Client: A methionine on a helix of my target, a bacterial HPr family phosphocarrier protein, sits right against my nanobody. What surrounds it?

Target: MSKIEKDIVVMNKKGLHARPAVLFVQMADKFDVAVTIAKGEEQINGKSIMALLMLGAQYKTPLRVTIDGEDAQRAADAIEEFFAKQEEDLTP

Starting nanobody: QVQLVESGGGSVQAGGSLRLSCAASGYSSSSVAMGWFRQAPGKEREGVAALDSSNGNLYYADSVKGRFTVSLDNAKNTVYLQMNSLKPEDTALYYCAALVRYRLPGGTKIYYLYWGQGTQVTVSA

A model of the two together, with the target as the first chain:
């Protein structure tokens, strides 16, 4: 098992609203990892759609993402790619 | 078809309490989370409190921890927000939200987020 931490900035100009939150969790669920997302001092389960919505990360918001599990590097790569995209570039 | 009906808003002096209710109807399957958001004039909508029944997690914004309690009555499909020790900065339009999961043939899951119309909470100094 391995643990990876990434500092990520939300580059979706519309922020982390309902559609990106659903797509993120669907992508993250493909990996056997635990995902924790922090915005400042607020920390949430990255595989929870409602928690992502409550976090309310806007465009250019810095996040600290912690990925822990056997698929950690592959999950980290996918997560980094996800946050680099605009809304229209997100696919199911 | 899905409807969220909020109630319990109103005006109260600082230090007071209110209890918001949100009854949800029209689901063909179960909600996976319910909660409360709020929006003050000139500010963005922010999350207040939620209960995620899919994993048992509770969420509270730091500004309301220890003062607000979210709860769910599964039999009535109703979420409550007990708001104690209210402050003028809690003044906002409070929205109920429900996250509903639908399963399609082939095992695909689709999630919809439904919103109520909001109930006003006003806290006087």
């Amino acid at each position: 098992m391995s643990k990876i931490e990434k500092d990520i900035v939300v580059m979706n100009k519309k922020g982390l609203h309902a559609r990106p939150a659903v797509l993120f969790v669907q992508m993250a669920d493909k990996f056997d990892v635990a995902v924790t997302i922090a915005k400042g001092e607020e920390q949430i389960n990255g595989k929870s759609i409602m928690a992502l919505l409550m976090l309310g990360a806007q465009y250019k918001t810095p996040l600290r993402v912690t990925i822990d599990g056997e698929d950690a590097q592959r999950a980290a790569d996918a997560i980094e790619e996800f946050f680099a995209k605009q809304e229209e570039d997100l696919t199911p | 078809q899905v409807q969220l009906v909020e109630s319990g808003g109103g005006s109260v002096q600082a230090g007071g309490s209110l209890r918001l209710s949100c009854a949800a109807s029209g689901y063909s399957s179960s909600s996976v989370a319910m909660g409360w958001f709020r929006q003050a004039p000139g500010k963005e909508r922010e999350g207040v409190a939620a209960l995620d029944s899919s994993n048992g997690n509770l969420y509270y914004a730091d500004s309301v921890k220890g003062r607000f309690t979210v709860s769910l009555d599964n039999a009535k499909n109703t979420v409550y927000l007990q708001m104690n020790s209210l402050k003028p900065e809690d003044t906002a339009l409070y929205y109920c939200a429900a996250l509903v999961r639908y399963r399609l043939p082939g095992g695909t899951k689709i999630y919809y987020l439904y919103w109520g119309q909001g109930t006003q909470v006003t806290v006087s100094a």

Consultant: That is target Met50, which lies against binder Ala33, Phe37 and Ala50, numbering each chain sequentially. With target Ile49, Leu53 and Met54 it forms a hydrophobic patch, bordered by polar Ser48. Every structure and binding effect here comes from computation, not experiment.

Client: The starting nanobody is our template until a variant improves on it. What do the mutations Asp52Phe, Tyr59Ile and Tyr111Ser do?

Consultant: In CDR2, Asp52 hydrogen-bonds to target Ser48 and Tyr59 rests on target Ile44 and Met54; in CDR3, Tyr111 meets target Val22 and Ile49. The variant is predicted to bind more weakly. It has no reliable pose, but losing a hydrogen bond and aromatic surface could be responsible.

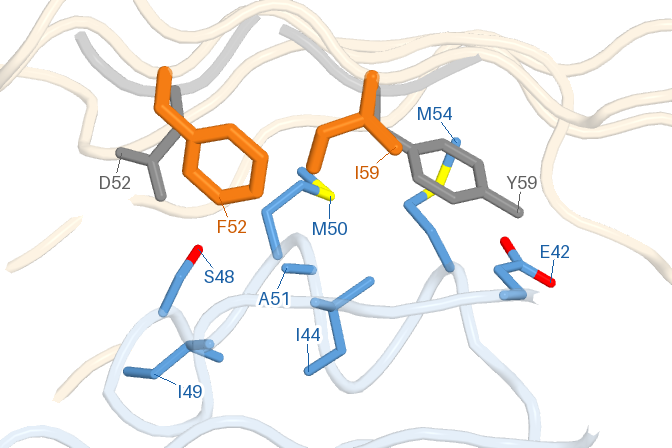
Tyr59Ile and Asp52Phe overlaid on the template's pose near target Ile44, Ser48 and Met54, with old side chains gray, new ones orange and target residues blue. These views use one predicted model apiece and draw its polar contacts as dashes; the text counts only contacts that most of the models share.

Client: What about Ala50Leu, Tyr111Met and Leu113Met?

Consultant: CDR2's Ala50 touches target Met50 and Met54, while Tyr111 and Leu113 cover target Val22, Ile49 and Leu53. This is expected to be a weaker binder. Its placement is uncertain, though leucine may crowd the methionines.

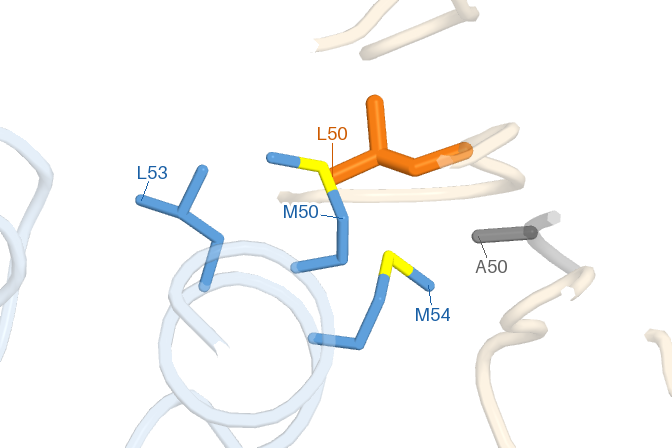
Ala50Leu beside target Met50, Leu53 and Met54.

Client: And Asn57Thr, Thr108Ser and Tyr111Phe?

Consultant: CDR2's Asn57 grazes target Asn45, CDR3's Thr108 has no lasting contact, and Tyr111 lies on target Val22 and Ile49. Predicted binding is essentially unchanged, so the template stays. The new contacts cannot be assigned reliably.

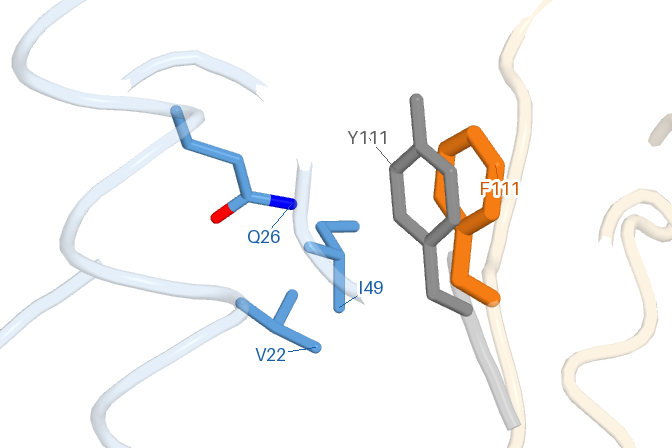
Tyr111Phe beside target Val22, Gln26 and Ile49.

Client: How do Ala50Phe, Asn55Thr and Ala97Tyr fare?

Consultant: Ala50 sits against target Met50 and Met54, CDR3's Ala97 brushes that same Met50, and CDR2's Asn55 has no regular partner. The mutations are predicted to destabilize the complex. No dependable pose emerges; perhaps rings cannot fit where the alanines sit.

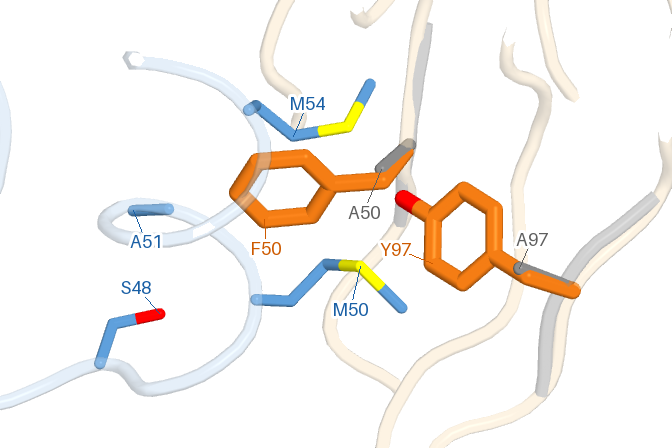
Ala50Phe and Ala97Tyr overlaid on the template's pose near target Met50 and Met54.

Client: What if Arg103Ile accompanies Tyr111Phe?

Consultant: Arg103 in CDR3 makes no consistent contact, whereas Tyr111 touches target Val22 and Ile49. This variant is predicted to bind more weakly. Its pose is unresolved, so contacts cannot explain why.

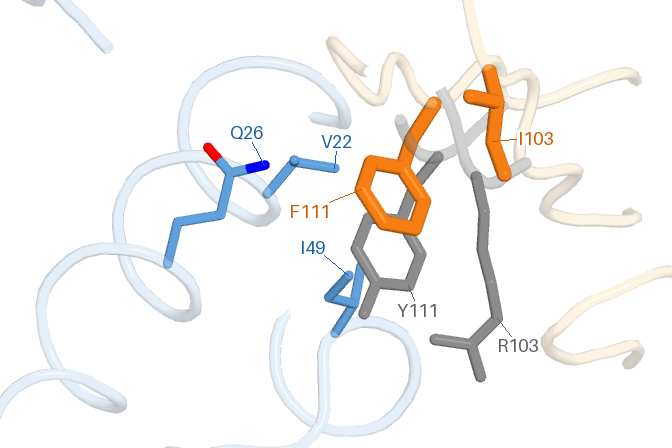
Tyr111Phe and Arg103Ile with target Val22, Gln26 and Ile49.

Client: And Asn57Thr with Leu99Ser?

Consultant: Asn57 skims target Asn45, and CDR3's Leu99 leans on target Ile49. The variant is predicted to bind much more tightly and becomes the template. Thr57 has no stable contact, while Ser99 still meets target Ile49. Binder Tyr111 trades target Val22 for Val25 and Gln26, and binder Lys109 gains a salt bridge to target Asp29. The smaller serine may let CDR3 settle against that helix, although the mutations are not tested separately.

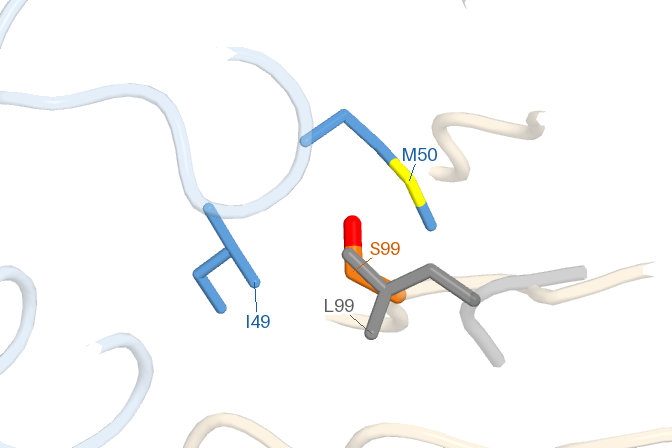
Leu99Ser beside target Ile49 and Met50.

Client: From there, what do Tyr59Trp and Ser99Asn do?

Consultant: Tyr59 covers target Ile44, Ala51 and Met54, and Ser99 touches target Ile49. A weaker binder is expected. Trp59 keeps target Met54 and hydrogen-bonds to Glu42 but leaves Ile44 and Ala51; Asn99 retains target Ile49. The new bond may not repay the lost hydrophobic packing.

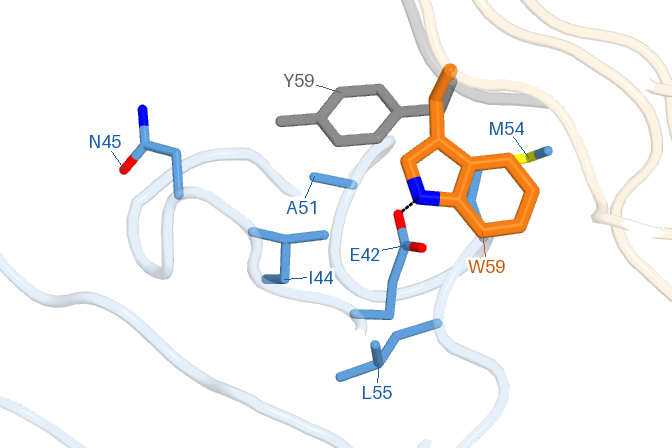
Tyr59Trp among target Glu42, Ile44, Ala51 and Met54.

Client: What about Tyr59Lys, Ser99Arg and Tyr111His?

Consultant: Tyr59 and Ser99 have those same hydrophobic partners; Tyr111 spans target Val25, Gln26, Asp29 and Ile49, hydrogen-bonding to Asp29. The set is predicted to destabilize the complex severely. The geometry is uncertain, but burying charges against nonpolar residues is usually costly.

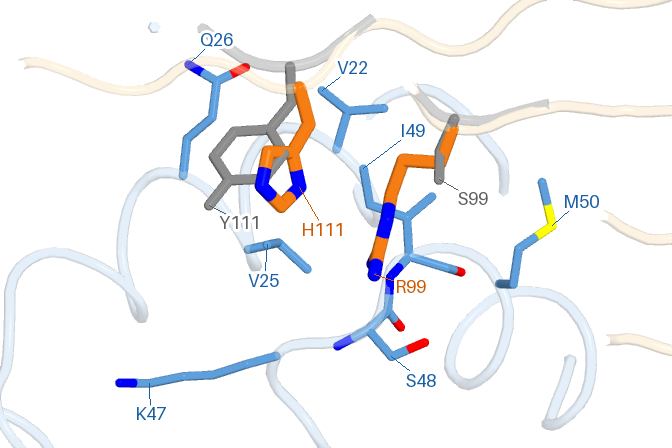
Tyr111His and Ser99Arg overlaid on the template's pose near target Val25, Gln26 and Ile49.

Client: And Ser54Asp with Ser99Tyr?

Consultant: CDR2's Ser54 has no persistent contact, and Ser99 adjoins target Ile49. This is expected to be a much weaker binder. Asp54 remains unengaged, and binder Tyr59 swaps target Ile44 for a hydrogen bond to Ser48. Tyr99 touches target Ile49 while binder Tyr111 loses both that residue and target Val25, suggesting that the new ring displaces it.

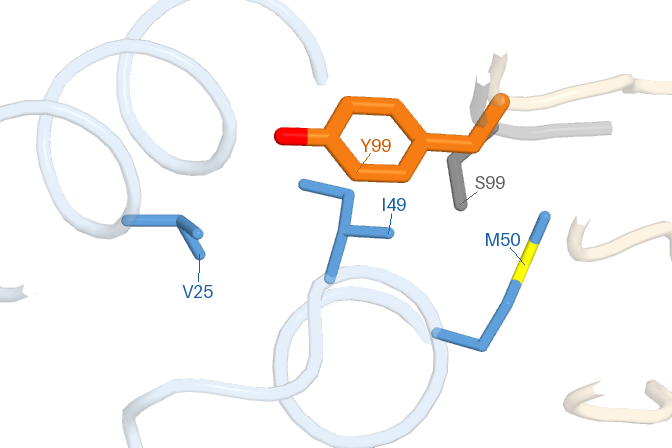
Ser99Tyr with target Val25, Ile49 and Met50.

Client: How about Asp52Gly and Tyr59Arg?

Consultant: Asp52 now only brushes target Asn45 and Ser48, while Tyr59 lies across target Ile44, Ala51 and Met54. The variant is predicted to bind far more weakly. It cannot be placed reliably; arginine may be a poor substitute for a ring on that nonpolar surface.

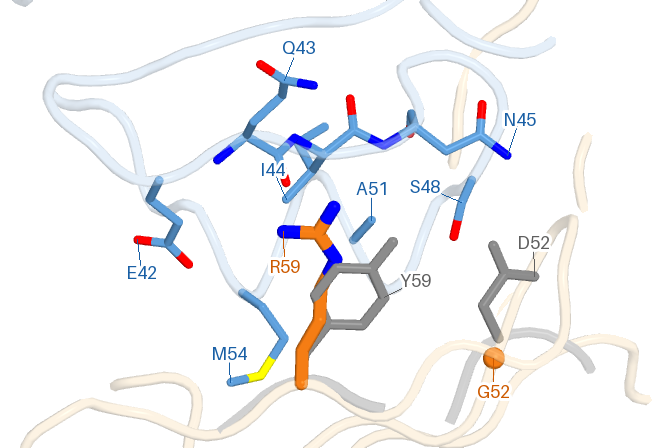
Tyr59Arg and Asp52Gly overlaid on the template's pose near target Ile44, Ser48 and Met54.

Client: What happens with Ser54Thr and Leu113Asn?

Consultant: Ser54 lacks a regular partner, whereas Leu113 nestles against target Ala18, Ile49 and Leu53. The pair is predicted to destabilize the complex greatly. Without a trustworthy pose, I can only infer that a polar amide suits this hydrophobic spot poorly.

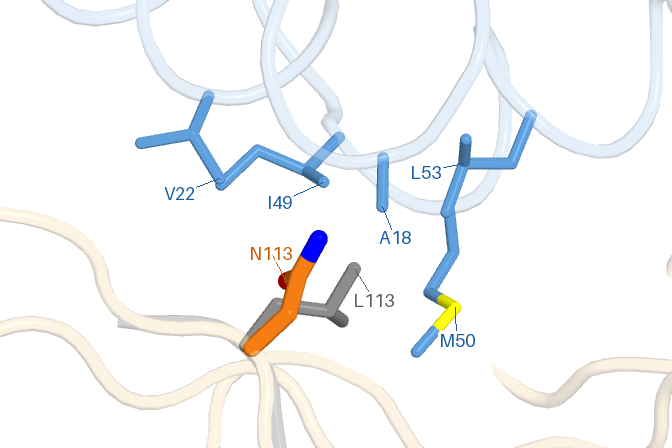
Leu113Asn among target Ala18, Ile49 and Leu53.

Client: And Asp52Glu, Ile110Leu and Tyr111Phe?

Consultant: Asp52 grazes target Asn45 and Ser48, CDR3's Ile110 has no lasting contact, and Tyr111 hydrogen-bonds to target Asp29 while covering Val25, Gln26 and Ile49. This variant is expected to be a stronger binder and becomes the template. Glu52 hydrogen-bonds to target Ser48, plausibly through its longer reach, and Leu110 stays unengaged. Phe111 keeps the ring's packing without the hydroxyl's bond. Binder Lys109 adds packing against target Asp29, while binder Tyr59 loses target Ile44. No single mutation can take the credit.

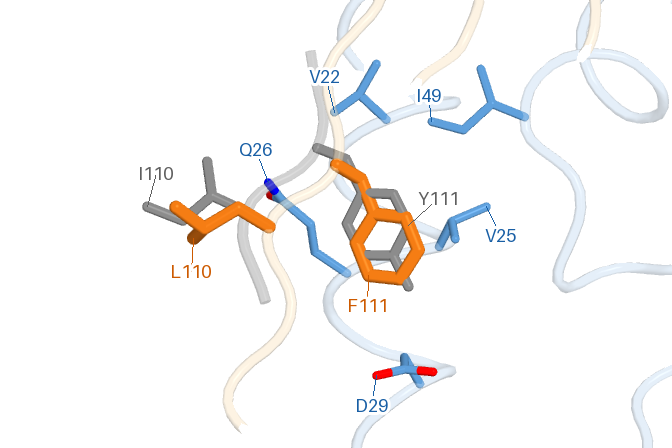
Tyr111Phe and Ile110Leu with target Val25, Gln26, Asp29 and Ile49.

Client: What about Val100Ala, Lys109Tyr and Leu113Phe, all in CDR3?

Consultant: Val100 has no stable contact, Lys109 forms the salt bridge with target Asp29, and Leu113 touches target Ala18, Val22, Ile49 and Leu53. The mutations are predicted to stabilize the complex, and all enter the template. Ala100 remains unengaged, and Tyr109 replaces the salt bridge with a backbone hydrogen bond to target Gln26. Phe113 lies on target Ile49, Met50 and Leu53, so a better fit to the central patch may contribute.

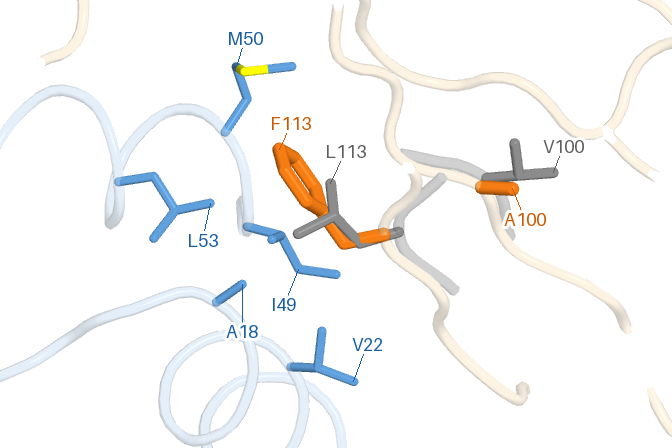
Leu113Phe and Val100Ala with target Ile49, Met50 and Leu53.

Client: How do Ala50Val and Glu52Tyr fare?

Consultant: Ala50 abuts target Met50 and Met54, and Glu52 bonds to target Ser48. The variant is predicted to bind much more weakly. Its pose is doubtful, but branched valine may crowd the methionines, and tyrosine may not reproduce the hydrogen bond.

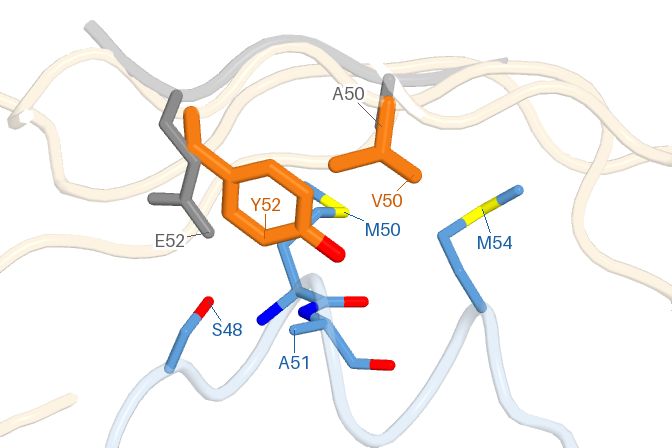
Glu52Tyr and Ala50Val overlaid on the template's pose near target Ser48, Met50 and Met54.

Client: And Ala50Arg, Ser99Gly and Phe111Asp?

Consultant: Ala50 meets the same methionines, Ser99 now skims target Ile49 and Met50, and Phe111 spans target Val25, Gln26, Asp29 and Ile49, with a backbone hydrogen bond to Gln26. A far weaker binder is expected. No clear arrangement emerges; replacing nonpolar contacts with charges is a likely cause.

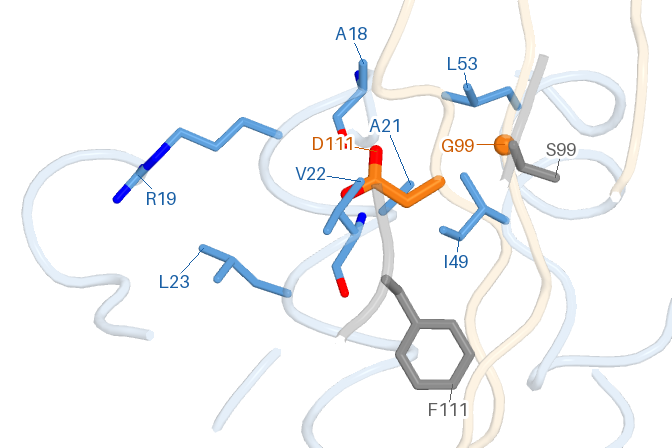
Phe111Asp and Ser99Gly overlaid on the template's pose near target Val22, Ile49 and Leu53.

Client: What do Ala97Leu and Leu110Gln do?

Consultant: Ala97 lightly touches target Met50, as Leu110 does target Gln26. They are predicted to destabilize the complex substantially when mutated this way. Leu97 presses on target Met50, Gln110 has no consistent partner, and binder Phe113 gains target Val22. However, binder Tyr109 and Phe111 lose their backbone bonds to target Gln26, and Phe111 leaves target Asp29. Extra bulk at the loop's base may pull CDR3 out of position.

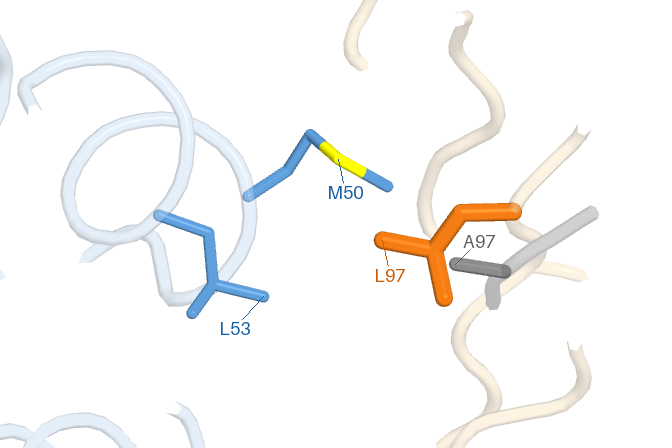
Ala97Leu beside target Met50 and Leu53.

Client: How about Gly35Tyr with Tyr109Phe?

Consultant: CDR1's Gly35 just reaches target Met50, and Tyr109 has its backbone bond to target Gln26. This variant is predicted to bind far more weakly. The pose shifts: Tyr35 covers target Met50, Leu53 and Met54, and Phe109 meets target Val22, Gln26 and Ile49. Meanwhile binder Phe37 loses target Met50, binder Glu52 loses its bond to target Ser48, and binder Phe111 trades target Val25 for Val22. A ring replacing glycine probably gains its contacts by displacing others.

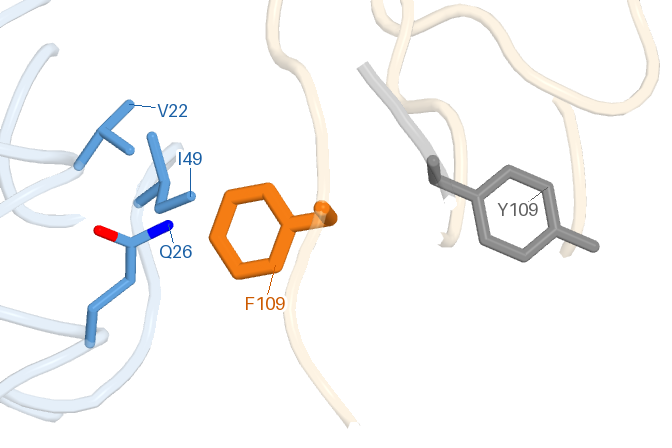
Tyr109Phe near target Val22, Gln26 and Ile49, with the template overlaid on the new pose.

Client: And Tyr59Leu, Ala98Arg and Ser99Asn?

Consultant: Tyr59 rests on target Ala51 and Met54; in CDR3, Ala98 grazes target Met50 and Ser99 grazes target Ile49 and Met50. The result is expected to be a much weaker binder. Leu59 keeps the same partners, Arg98 finds no steady one, Asn99 contacts target Ile49, and binder Ala50 loses target Met54. These modest changes do not explain so large an effect.

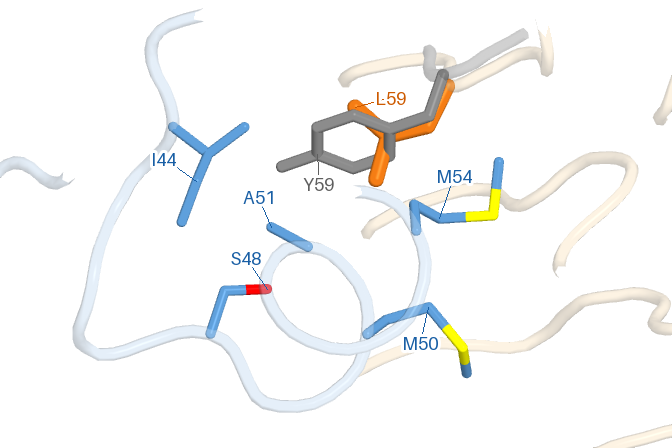
Tyr59Leu beside target Ala51 and Met54.

Client: What about Gly35Pro, Ser99Arg and Phe111Tyr?

Consultant: Gly35 and Ser99 brush target Met50, Ser99 also skims target Ile49, and Phe111 lies along target Val25, Gln26, Asp29 and Ile49. The combination is predicted to destabilize the complex greatly. Its pose is unreliable; proline may distort the backbone, and arginine may lack room.

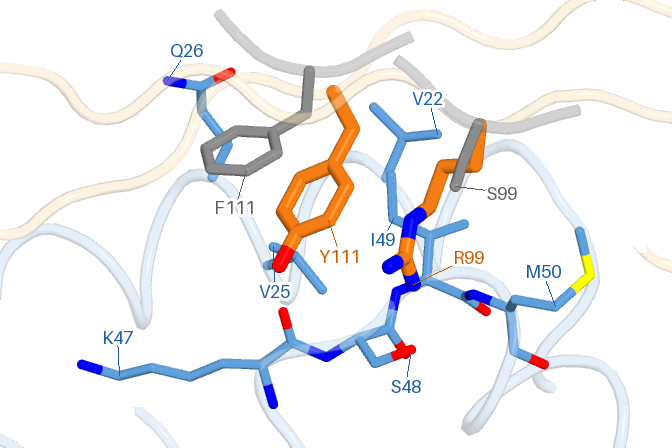
Phe111Tyr and Ser99Arg overlaid on the template's pose near target Val25, Gln26, Ile49 and Met50.

Client: Which design comes out best, and what does this target want?

Consultant: The best carries Asp52Glu, Asn57Thr, Leu99Ser, Val100Ala, Lys109Tyr, Ile110Leu, Tyr111Phe and Leu113Phe. It is predicted to bind much more tightly than the starting nanobody, with a confidently modelled interface.

Final nanobody: QVQLVESGGGSVQAGGSLRLSCAASGYSSSSVAMGWFRQAPGKEREGVAALESSNGTLYYADSVKGRFTVSLDNAKNTVYLQMNSLKPEDTALYYCAASARYRLPGGTYLFYFYWGQGTQVTVSA

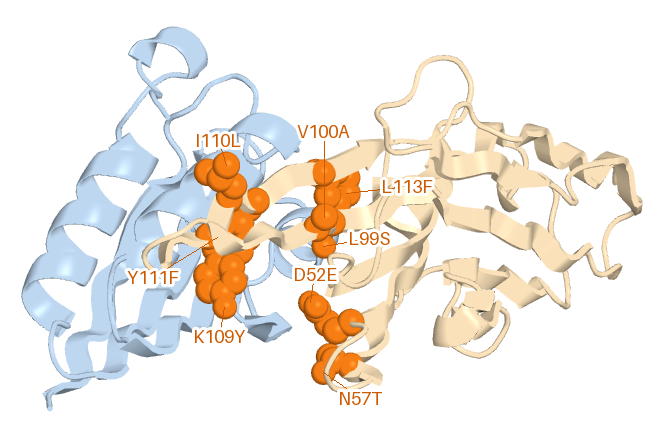
The whole final complex, with the target pale blue, the binder pale orange and side chains that differ from the start as orange spheres.

Consultant: The predictions favor aromatic rings around the target's hydrophobic patch: binder Phe37 and Phe113 over target Met50 and Leu53, binder Tyr59 on target Ala51 and Met54, and binder Phe111 between target Ile49 and the Val25 helix. Framework Trp115 adds contact with target Ala18. At the edges, they favor hydrogen bonds from binder Glu52 to target Ser48, and backbone bonds linking binder Tyr109 and Phe111 to target Gln26.

Close to target Ile49 and Met50, they favor small binder residues: Ala33, Gly35, Ala50, Ala97 and Ser99. They disfavor added bulk at binder positions 35, 50, 97 and 99, positive charge at 59, and small polar or charged replacements at 111 and 113. Because every variant combines mutations, each of these preferences remains an inference.